Antibody mutants against a bacterial HicB-like antitoxin

The target is a bacterial protein containing the HicB-like antitoxin domain of a toxin-antitoxin system.

Target sequence: MKGKYKIIIEWSQEDNAFVVSLPDIEVMQPCTHGESYQEALENAQDVLELLEEVYKQEEKSLPQPTFYG

Starting antibody Fv, with VH and VL each numbered sequentially: VH: EVQLVQSGAEVKKPGASVKVSCKASGYTFTDYNMHWVRQAPGQGLEWIGYIRILAQLATYRRKFQGRVTMTADTSTSTVYMELSSLRSEDTAVYYCARNKRRRAYFDYWGQGTLVTVSS VL: DVQVTQSPSSLSASVGDRVTITCRSSQSLLDSDGKNYLSWYLHKPGKAPQLLIYEASNRASGVPDRFSGSGSGTDFTLTISSLQPEDFATYYCQQSEDRQITFGQGTKVEIK

Predicted starting complex, target first:
Amino acid sequence: MKGKYKIIIEWSQEDNAFVVSLPDIEVMQPCTHGESYQEALENAQDVLELLEEVYKQEEKSLPQPTFYG
Amino acid sequence: EVQLVQSGAEVKKPGASVKVSCKASGYTFTDYNMHWVRQAPGQGLEWIGYIRILAQLATYRRKFQGRVTMTADTSTSTVYMELSSLRSEDTAVYYCARNKRRRAYFDYWGQGTLVTVSS
Amino acid sequence: DVQVTQSPSSLSASVGDRVTITCRSSQSLLDSDGKNYLSWYLHKPGKAPQLLIYEASNRASGVPDRFSGSGSGTDFTLTISSLQPEDFATYYCQQSEDRQITFGQGTKVEIK
């Protein structure tokens, strides 16, 4: 995984699923989900890979991640 | 019952644009991705691109980059594909097809929309 | 891009024949999870494509047992054990190891 972006995985009681947010990224949030932490993380990584491809296709620079500290 | 229902046939002139819709029912729309695939007369299947509906993030086959836009309206469970700067070789049947998995296979397809580009 | 190439381009067969179609990929479709991301579809004129096989060897729901998929890595096979009249169609393989999805050129199966 490139870019070191924040990934937030939270249980949603309403959706009965783990929902994923990418707070550094300008996409609809939550942007994906999974039935387990592992599936949610895999889907989050896929969204990030797709985002990189989209930014490349549009000749845009990726947003800067925000870091702890 | 899962259904993908596409808009009707279109006849366009070269240089115009076409916007094809695909309305989904019978499943949770935002749980799936939507792909578009076309078949020109006498040709095989050609993938155009897809949209991750929940993220509203799309990518396209390189040859269509700059001419295609895919969008989703979650309030109507509808995906749109717009193809611009039409040429005669864009004459084809256009299909929407859903997938859920990270690695795509398409278990349900729309009925197809014939787009004819002629002068 | 990952290219997939089918062989033969067309074939003629009689009802009851065993039919074998091959699909070769320019890169391995075997992912680190141990699965091969290759699918097979049946396509008849005027109808939408129909999924037959996913992940190289799994039959889709409602697909008859006469259809089977095999292979790994770069070489894959669709077998129809006893061809039926409704199997007259064009067959496509499709890879999804790469995000840029590609289909084979198709194999037209014609009844003699």

All structures and binding effects described here are computed predictions, and none has been measured.

1. The starting design is the current lead, and the first mutant combines VH Gln56Met in CDR-H2 with VL Arg99Gln in CDR-L3. VH Gln56 rests against target Met28, while VL Arg99 touches target Leu50 and forms salt bridges with Asp46, Glu49 and Glu53 on the same helix. Probably, the pair leaves the antibody binding far less tightly. No reliable bound arrangement emerges, so the contacts cannot explain the loss or assign it to either mutation. Both are dropped.

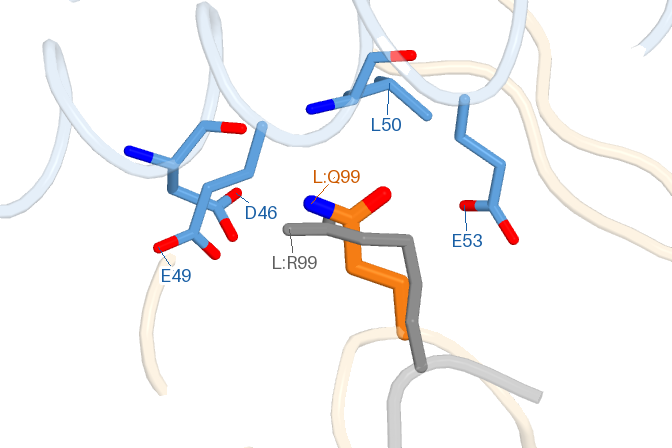
VL Arg99Gln overlaid on the starting complex near target Asp46, Glu49, Leu50 and Glu53, with the old side chain gray, the new one orange and target residues blue. These views use one predicted model apiece and draw its polar contacts as dashes; the text counts only contacts that most of the models share.

2. VH Arg102His changes a CDR-H3 residue that lies against target Asp46. This mutant is expected to bind much less avidly than the current lead, and arginine stays. The complex is too uncertain to show new contacts. Histidine is shorter and mostly uncharged, so a reasonable inference is that this acidic helix favors arginine's reach and positive charge here.

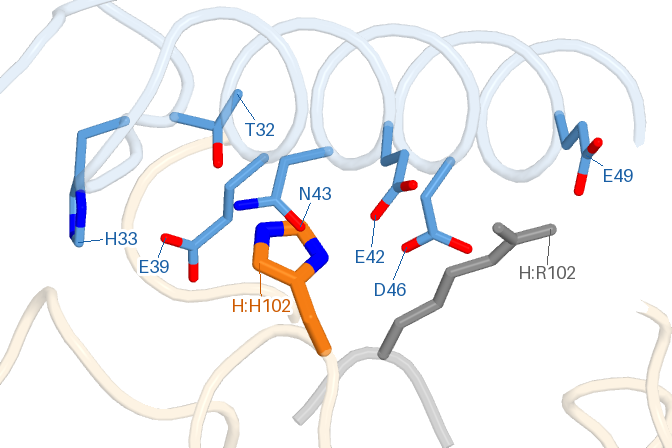
VH Arg102His overlaid on the starting complex, near target Glu42, Asn43, Asp46 and Glu49.

3. VH Leu54Glu alters CDR-H2 where leucine touches target Pro30 and the strand residues Cys31 and Thr32. On this prediction, the mutation would make binding stronger. Glutamate leaves target Pro30, keeps the strand contacts and hydrogen-bonds to His33. VH Ala55 gains a backbone-to-backbone hydrogen bond with target Cys31, although VH Asp31 loses its packing against target His33. Replacing leucine may let the loop fit the strand better, with or without help from the new side-chain bond. This mutant becomes the current lead.

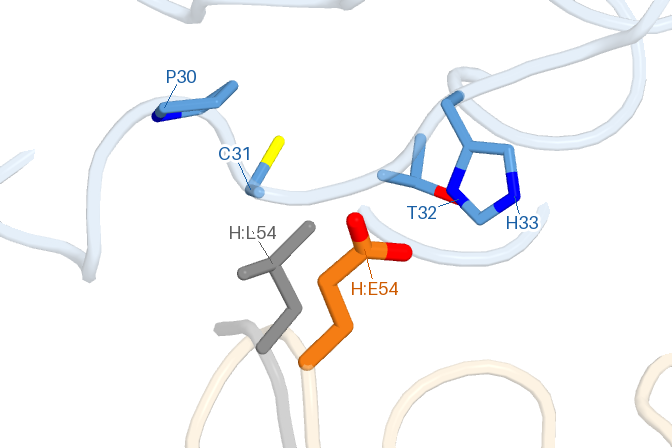
VH Leu54Glu beside target Pro30, Cys31, Thr32 and His33.

4. VH Tyr50Phe in CDR-H2 comes with VH Arg102Ser. In the current lead, the tyrosine contacts target Leu50 and the arginine forms a salt bridge with target Glu42. Against the target, this form is predicted to perform far worse, and it is set aside. Its placement on the target is unresolved. Serine cannot make a salt bridge, which fits the reading of mutant 2, but the missing tyrosine hydroxyl could also matter.

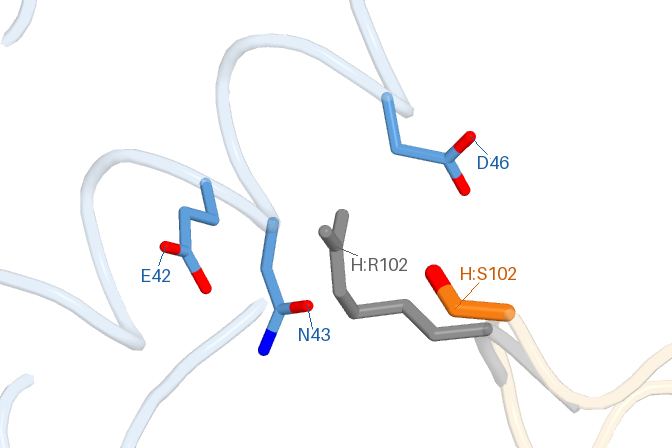
VH Arg102Ser overlaid on the current lead's complex, near target Glu42, Asn43 and Asp46.

5. VH Asp31Ser replaces a CDR-H1 residue that hydrogen-bonds to target His33. The mutation is predicted to leave the antibody binding more tightly, and it is carried forward. Serine bonds to the same histidine, so the contacts do not explain the gain. Possibly it helps to shed a negative charge near an acidic target while preserving the hydrogen bond.

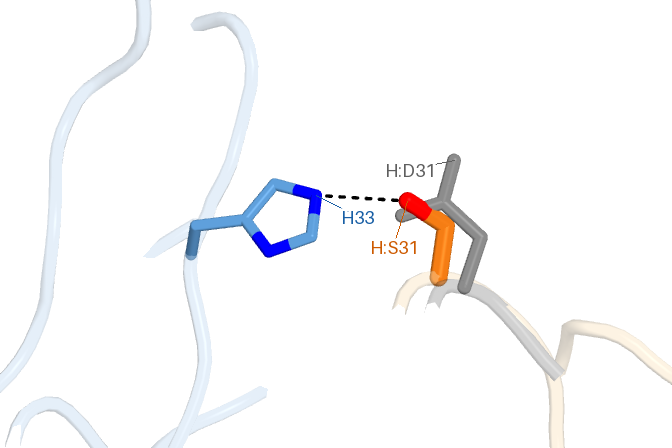
VH Asp31Ser next to target His33.

6. VH Ala104Ser in CDR-H3 is paired with VL Arg99Ile. The alanine has no lasting target contact, while the arginine still touches target Leu50 and bridges to Asp46, Glu49 and Glu53. As modelled, this mutant should bind more avidly than the current lead, which it replaces. VH Ser104 makes no lasting contact either, and VL Ile99 sits against target Leu50 and Glu53. VH Arg62 takes up a salt bridge with target Glu53, though close to the like charge of Lys56. VH Arg101 gains a hydrogen bond to the target Glu42 backbone, and VH Ala55 loses its bond to target Cys31. Nonpolar packing may suit VL 99 when other arginines serve the acidic helix, but neither mutation is tested alone.

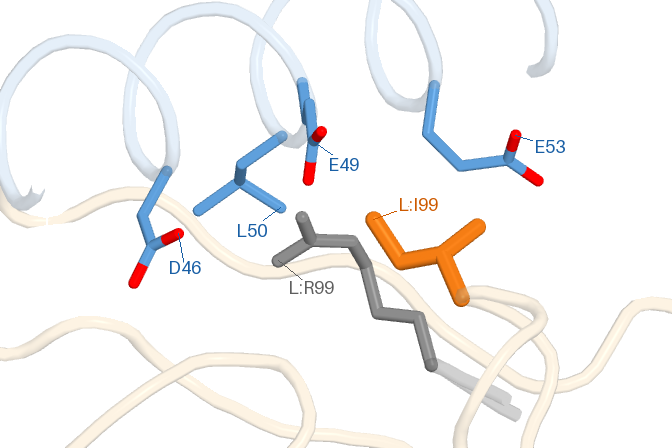
VL Arg99Ile facing target Asp46, Glu49, Leu50 and Glu53.

7. VH Arg52Trp in CDR-H2 accompanies VH Arg102Lys. VH Arg52 hydrogen-bonds to target Thr32, bridges to Asp46 and touches Val47 and Leu50. VH Arg102 now bridges to target Glu49 and has a backbone hydrogen bond with Asp46. On this prediction, the pair would make binding weaker, and neither is kept. Tryptophan bonds to the target Cys31 backbone and spreads over Thr32, Asn43, Asp46 and Val47. Lysine keeps the salt bridge but not the backbone bond. VH Arg101 loses contacts with target Glu42 and Asp46, suggesting that one or both mutations unsettle CDR-H3.

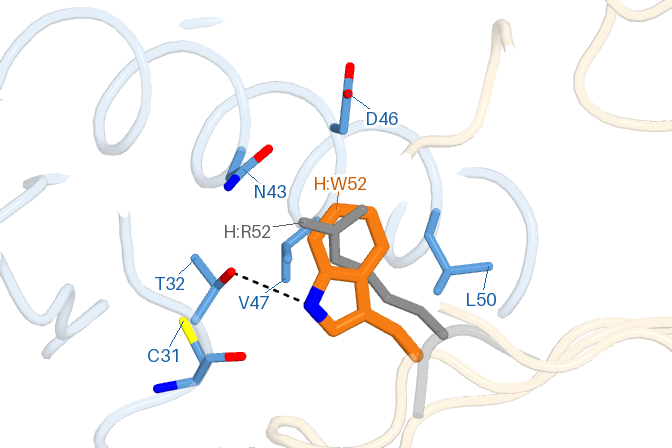
VH Arg52Trp among target Cys31, Thr32, Asn43, Asp46, Val47 and Leu50.

8. VH Leu57Tyr changes the CDR-H2 residue that meets a hydrophobic patch of target Val27, Leu50 and Leu51. The tyrosine form is predicted to perform worse against the target than the current lead, so leucine stays. Tyrosine retains the patch, reaches target Val54 and hydrogen-bonds to the Glu26 backbone, but VL Ile99 loses target Leu50. The larger ring may win its contacts at the expense of neighboring packing.

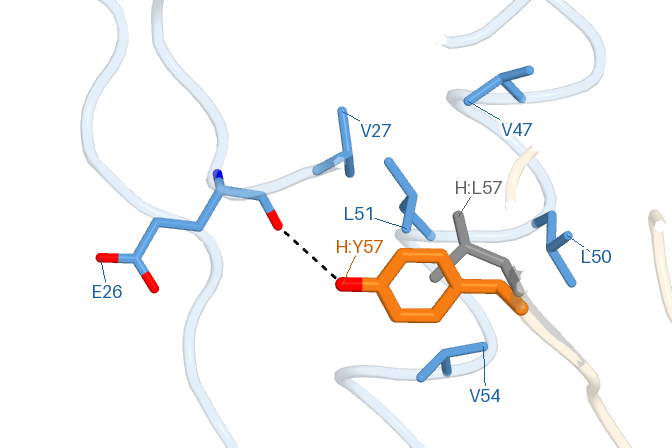
VH Leu57Tyr with target Glu26, Val27, Leu50, Leu51 and Val54.

9. VH Thr30Arg in CDR-H1 is combined with VH Arg52His. The threonine has no consistent target partner, whereas VH Arg52 engages target Thr32, Asp46, Val47 and Leu50. Probably, these mutations leave the antibody binding more tightly, and both enter the current lead. VH Arg30 lies against target His33 and hydrogen-bonds to it. VH His52 keeps target Val47 and Leu50 while giving up the polar links to Thr32 and Asp46. The gain could come from the added strand contact, the more compact residue against the helix, or both.

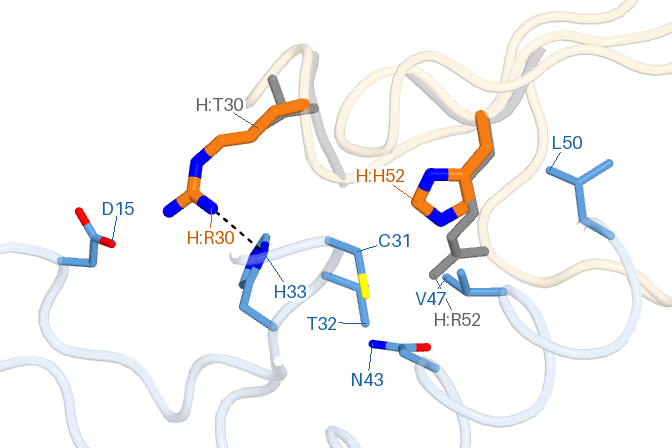
VH Thr30Arg and VH Arg52His with target Thr32, His33, Val47 and Leu50.

10. VH Arg102Phe replaces the arginine that lies along target Asp46 and Glu49 and forms a salt bridge with the latter. This mutant is expected to bind less avidly than the current lead and is dropped. Phenylalanine preserves the packing and the backbone hydrogen bond with target Asp46, but the salt bridge disappears. With the other contacts intact, positive charge is the likely missing ingredient.

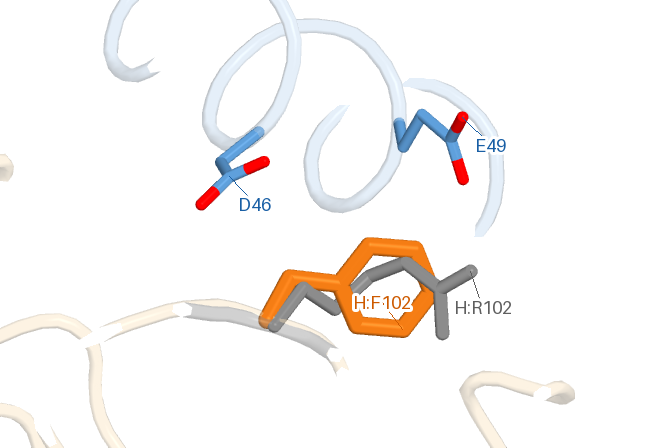
VH Arg102Phe alongside target Asp46 and Glu49.

11. VL Ile99Asn puts a polar side chain where isoleucine contacts target Leu50 and Glu53. On this prediction, the mutation would make binding weaker, so isoleucine remains. Asparagine only grazes target Glu53 and no longer meets Leu50, while VH Arg103 loses its salt bridge to target Glu49. Isoleucine's nonpolar bulk may both cover the helix and help position the neighboring CDR-H3.

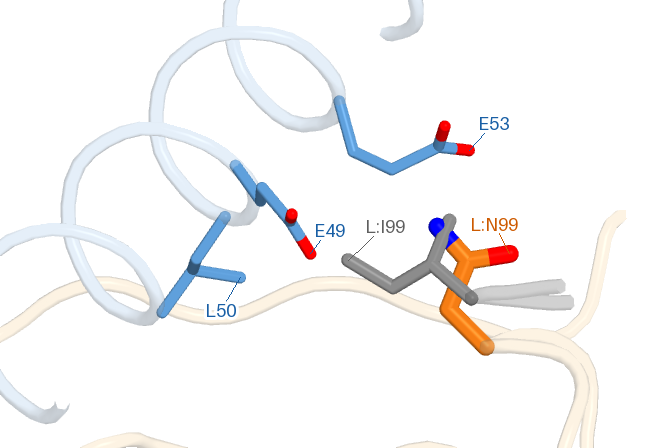
VL Ile99Asn near target Glu49, Leu50 and Glu53.

12. VL Ile99Val and VL Gln100Arg change adjacent CDR-L3 residues. The isoleucine touches target Leu50 and Glu53, and the glutamine hydrogen-bonds to that same glutamate. Against the target, this form is computed to perform worse than the current lead and is not kept. Arginine makes a salt bridge with target Glu53, which valine also touches, but the contact with Leu50 is gone. Framework residue VH Gln65 also loses its hydrogen bond to the target Gln57 backbone. Reduced packing may outweigh the new charge pair, though either mutation could be responsible.

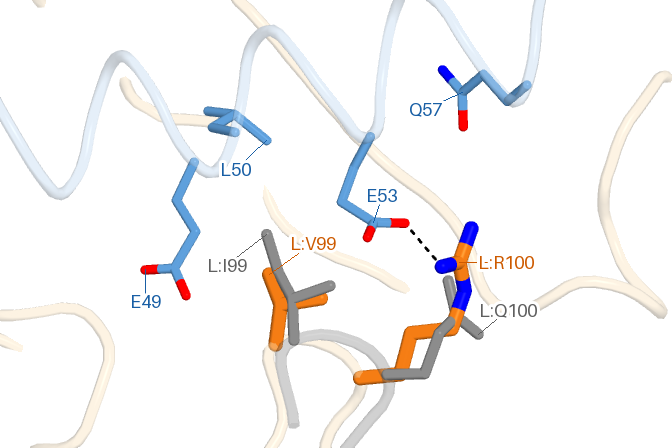
VL Ile99Val and VL Gln100Arg with target Glu49, Leu50, Glu53 and Gln57.

13. VH Glu54Leu is paired with VL Ile99Asn. The glutamate runs along target Cys31, Thr32 and His33, hydrogen-bonding to the histidine, and the isoleucine covers target Leu50 and Glu53. The pair is predicted to leave the antibody binding far less tightly, and the current lead stands. Leucine trades target His33 for Pro30, while asparagine bonds to target Glu53 but misses Leu50. VH Arg30 gains a salt bridge with target Asp15 and stops packing against His33, and VH Arg101 loses its bond to the target Glu42 backbone. The drop exceeds that of mutant 11, suggesting that leucine adds its own penalty, in agreement with mutant 3.

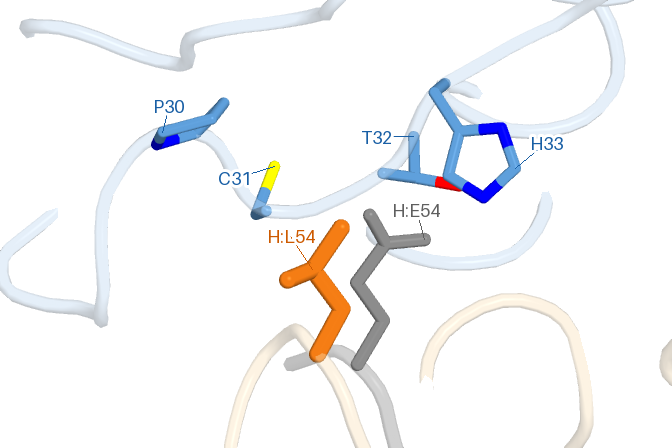
VH Glu54Leu beside target Pro30, Cys31, Thr32 and His33.

14. VH Glu54Val places a short, branched side chain where glutamate contacts target Cys31, Thr32 and His33. As modelled, this mutant should bind about as avidly as the current lead, which is retained. Valine touches target Cys31 and Thr32, but neither it nor VH Arg30 engages target His33, and VH Ala55 loses its packing against target Cys31. Glutamate's hydrogen bond therefore seems dispensable. Leucine's disadvantage may lie in its shape, since it alone of these side chains presses against target Pro30.

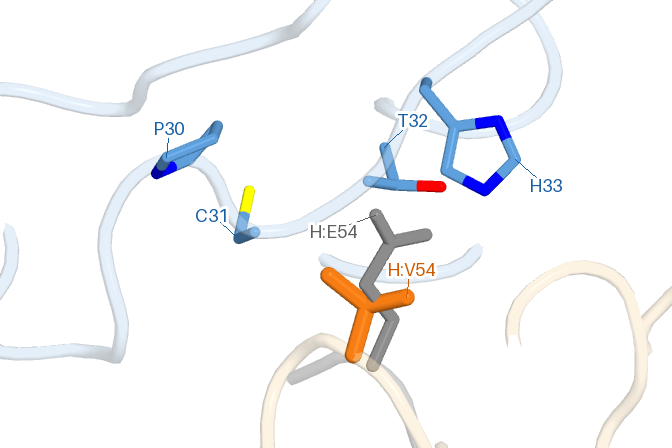
VH Glu54Val beside target Pro30, Cys31, Thr32 and His33.

15. VH His52Trp enlarges the ring that sits on target Val47 and Leu50. On this prediction, the mutation would make binding weaker, and histidine stays. Tryptophan keeps those contacts, adds target Thr32, Asn43 and Asp46, and bonds to the Cys31 backbone. VH Ala55 gains a backbone bond with target Met28, and VH Leu57 reaches target Val54. However, VH Arg101 loses packing and a hydrogen bond at target Glu42, and VH Arg102 loses its backbone bond with target Asp46. As in mutant 7, the bulky ring appears to extend CDR-H2 contacts at a cost to CDR-H3.

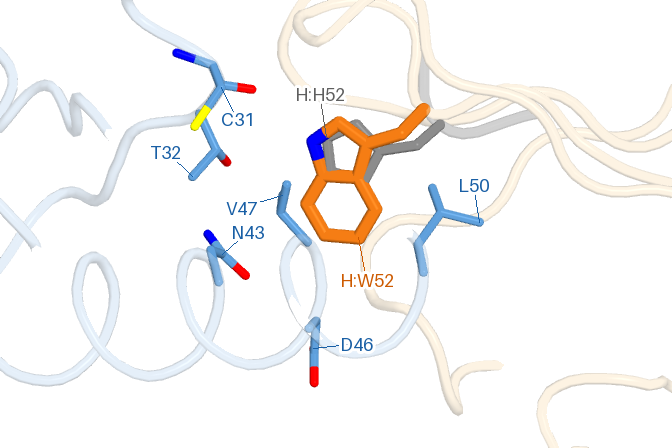
VH His52Trp among target Cys31, Thr32, Asn43, Asp46, Val47 and Leu50.

16. VH Arg30Tyr comes with VH Ala55Ser. The arginine touches and hydrogen-bonds to target His33, while the alanine touches target Cys31 and pairs with its backbone. Against the target, this form is predicted to perform on a par with the current lead, and it is not adopted. Both new residues keep the packing but lose the hydrogen bonds, and VH Glu54 gains a bond to target Thr32. That bond may compensate, or the lost ones may contribute little.

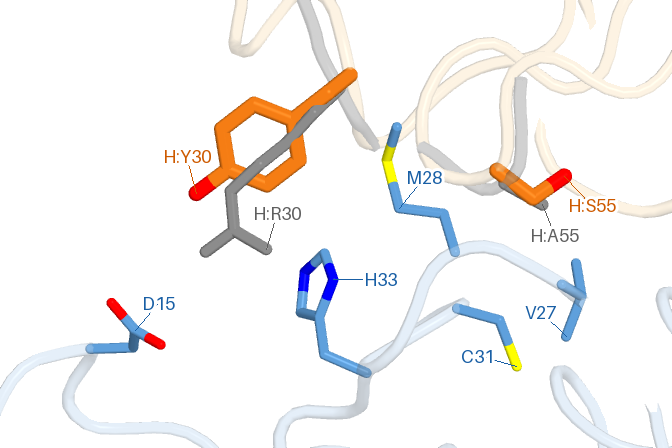
VH Arg30Tyr and VH Ala55Ser with target Asp15, Met28, Cys31 and His33.

The best design of the series is mutant 9, predicted to bind far better than the starting antibody. It carries VH Thr30Arg, Asp31Ser, Arg52His, Leu54Glu and Ala104Ser, together with VL Arg99Ile.

Final sequence: VH: EVQLVQSGAEVKKPGASVKVSCKASGYTFRSYNMHWVRQAPGQGLEWIGYIHIEAQLATYRRKFQGRVTMTADTSTSTVYMELSSLRSEDTAVYYCARNKRRRSYFDYWGQGTLVTVSS VL: DVQVTQSPSSLSASVGDRVTITCRSSQSLLDSDGKNYLSWYLHKPGKAPQLLIYEASNRASGVPDRFSGSGSGTDFTLTISSLQPEDFATYYCQQSEDIQITFGQGTKVEIK

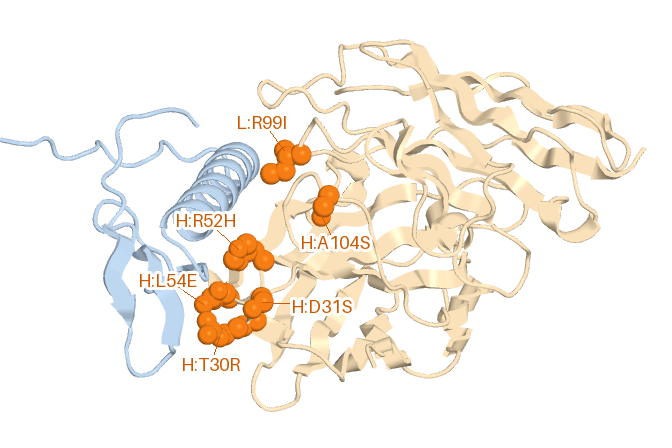
The whole final complex, with the target pale blue, the antibody pale orange and side chains that differ from the start as orange spheres.

The predictions favor a binder that meets both the charged and the nonpolar parts of the target helix. VH Arg101, Arg102 and Arg103 supply positive charge to target Glu42, Asp46 and Glu49, with the clearest evidence for arginine at VH 102. VH Arg62 and VL Gln100 engage target Glu53. Around target Leu50, the favored packing comes from VH Tyr50, a compact histidine at VH 52, leucine at VH 57 and isoleucine at VL 99.

Along the target strand from Cys31 to His33, the predictions favor serine over aspartate at VH 31 and accept glutamate or valine at VH 54, while VH 30 and 55 appear to allow some variation. They disfavor leucine at VH 54, uncharged residues at VH 102 and asparagine at VL 99. They also disfavor tryptophan at VH 52 and tyrosine at VH 57, large rings whose added contacts come with losses in neighboring loops.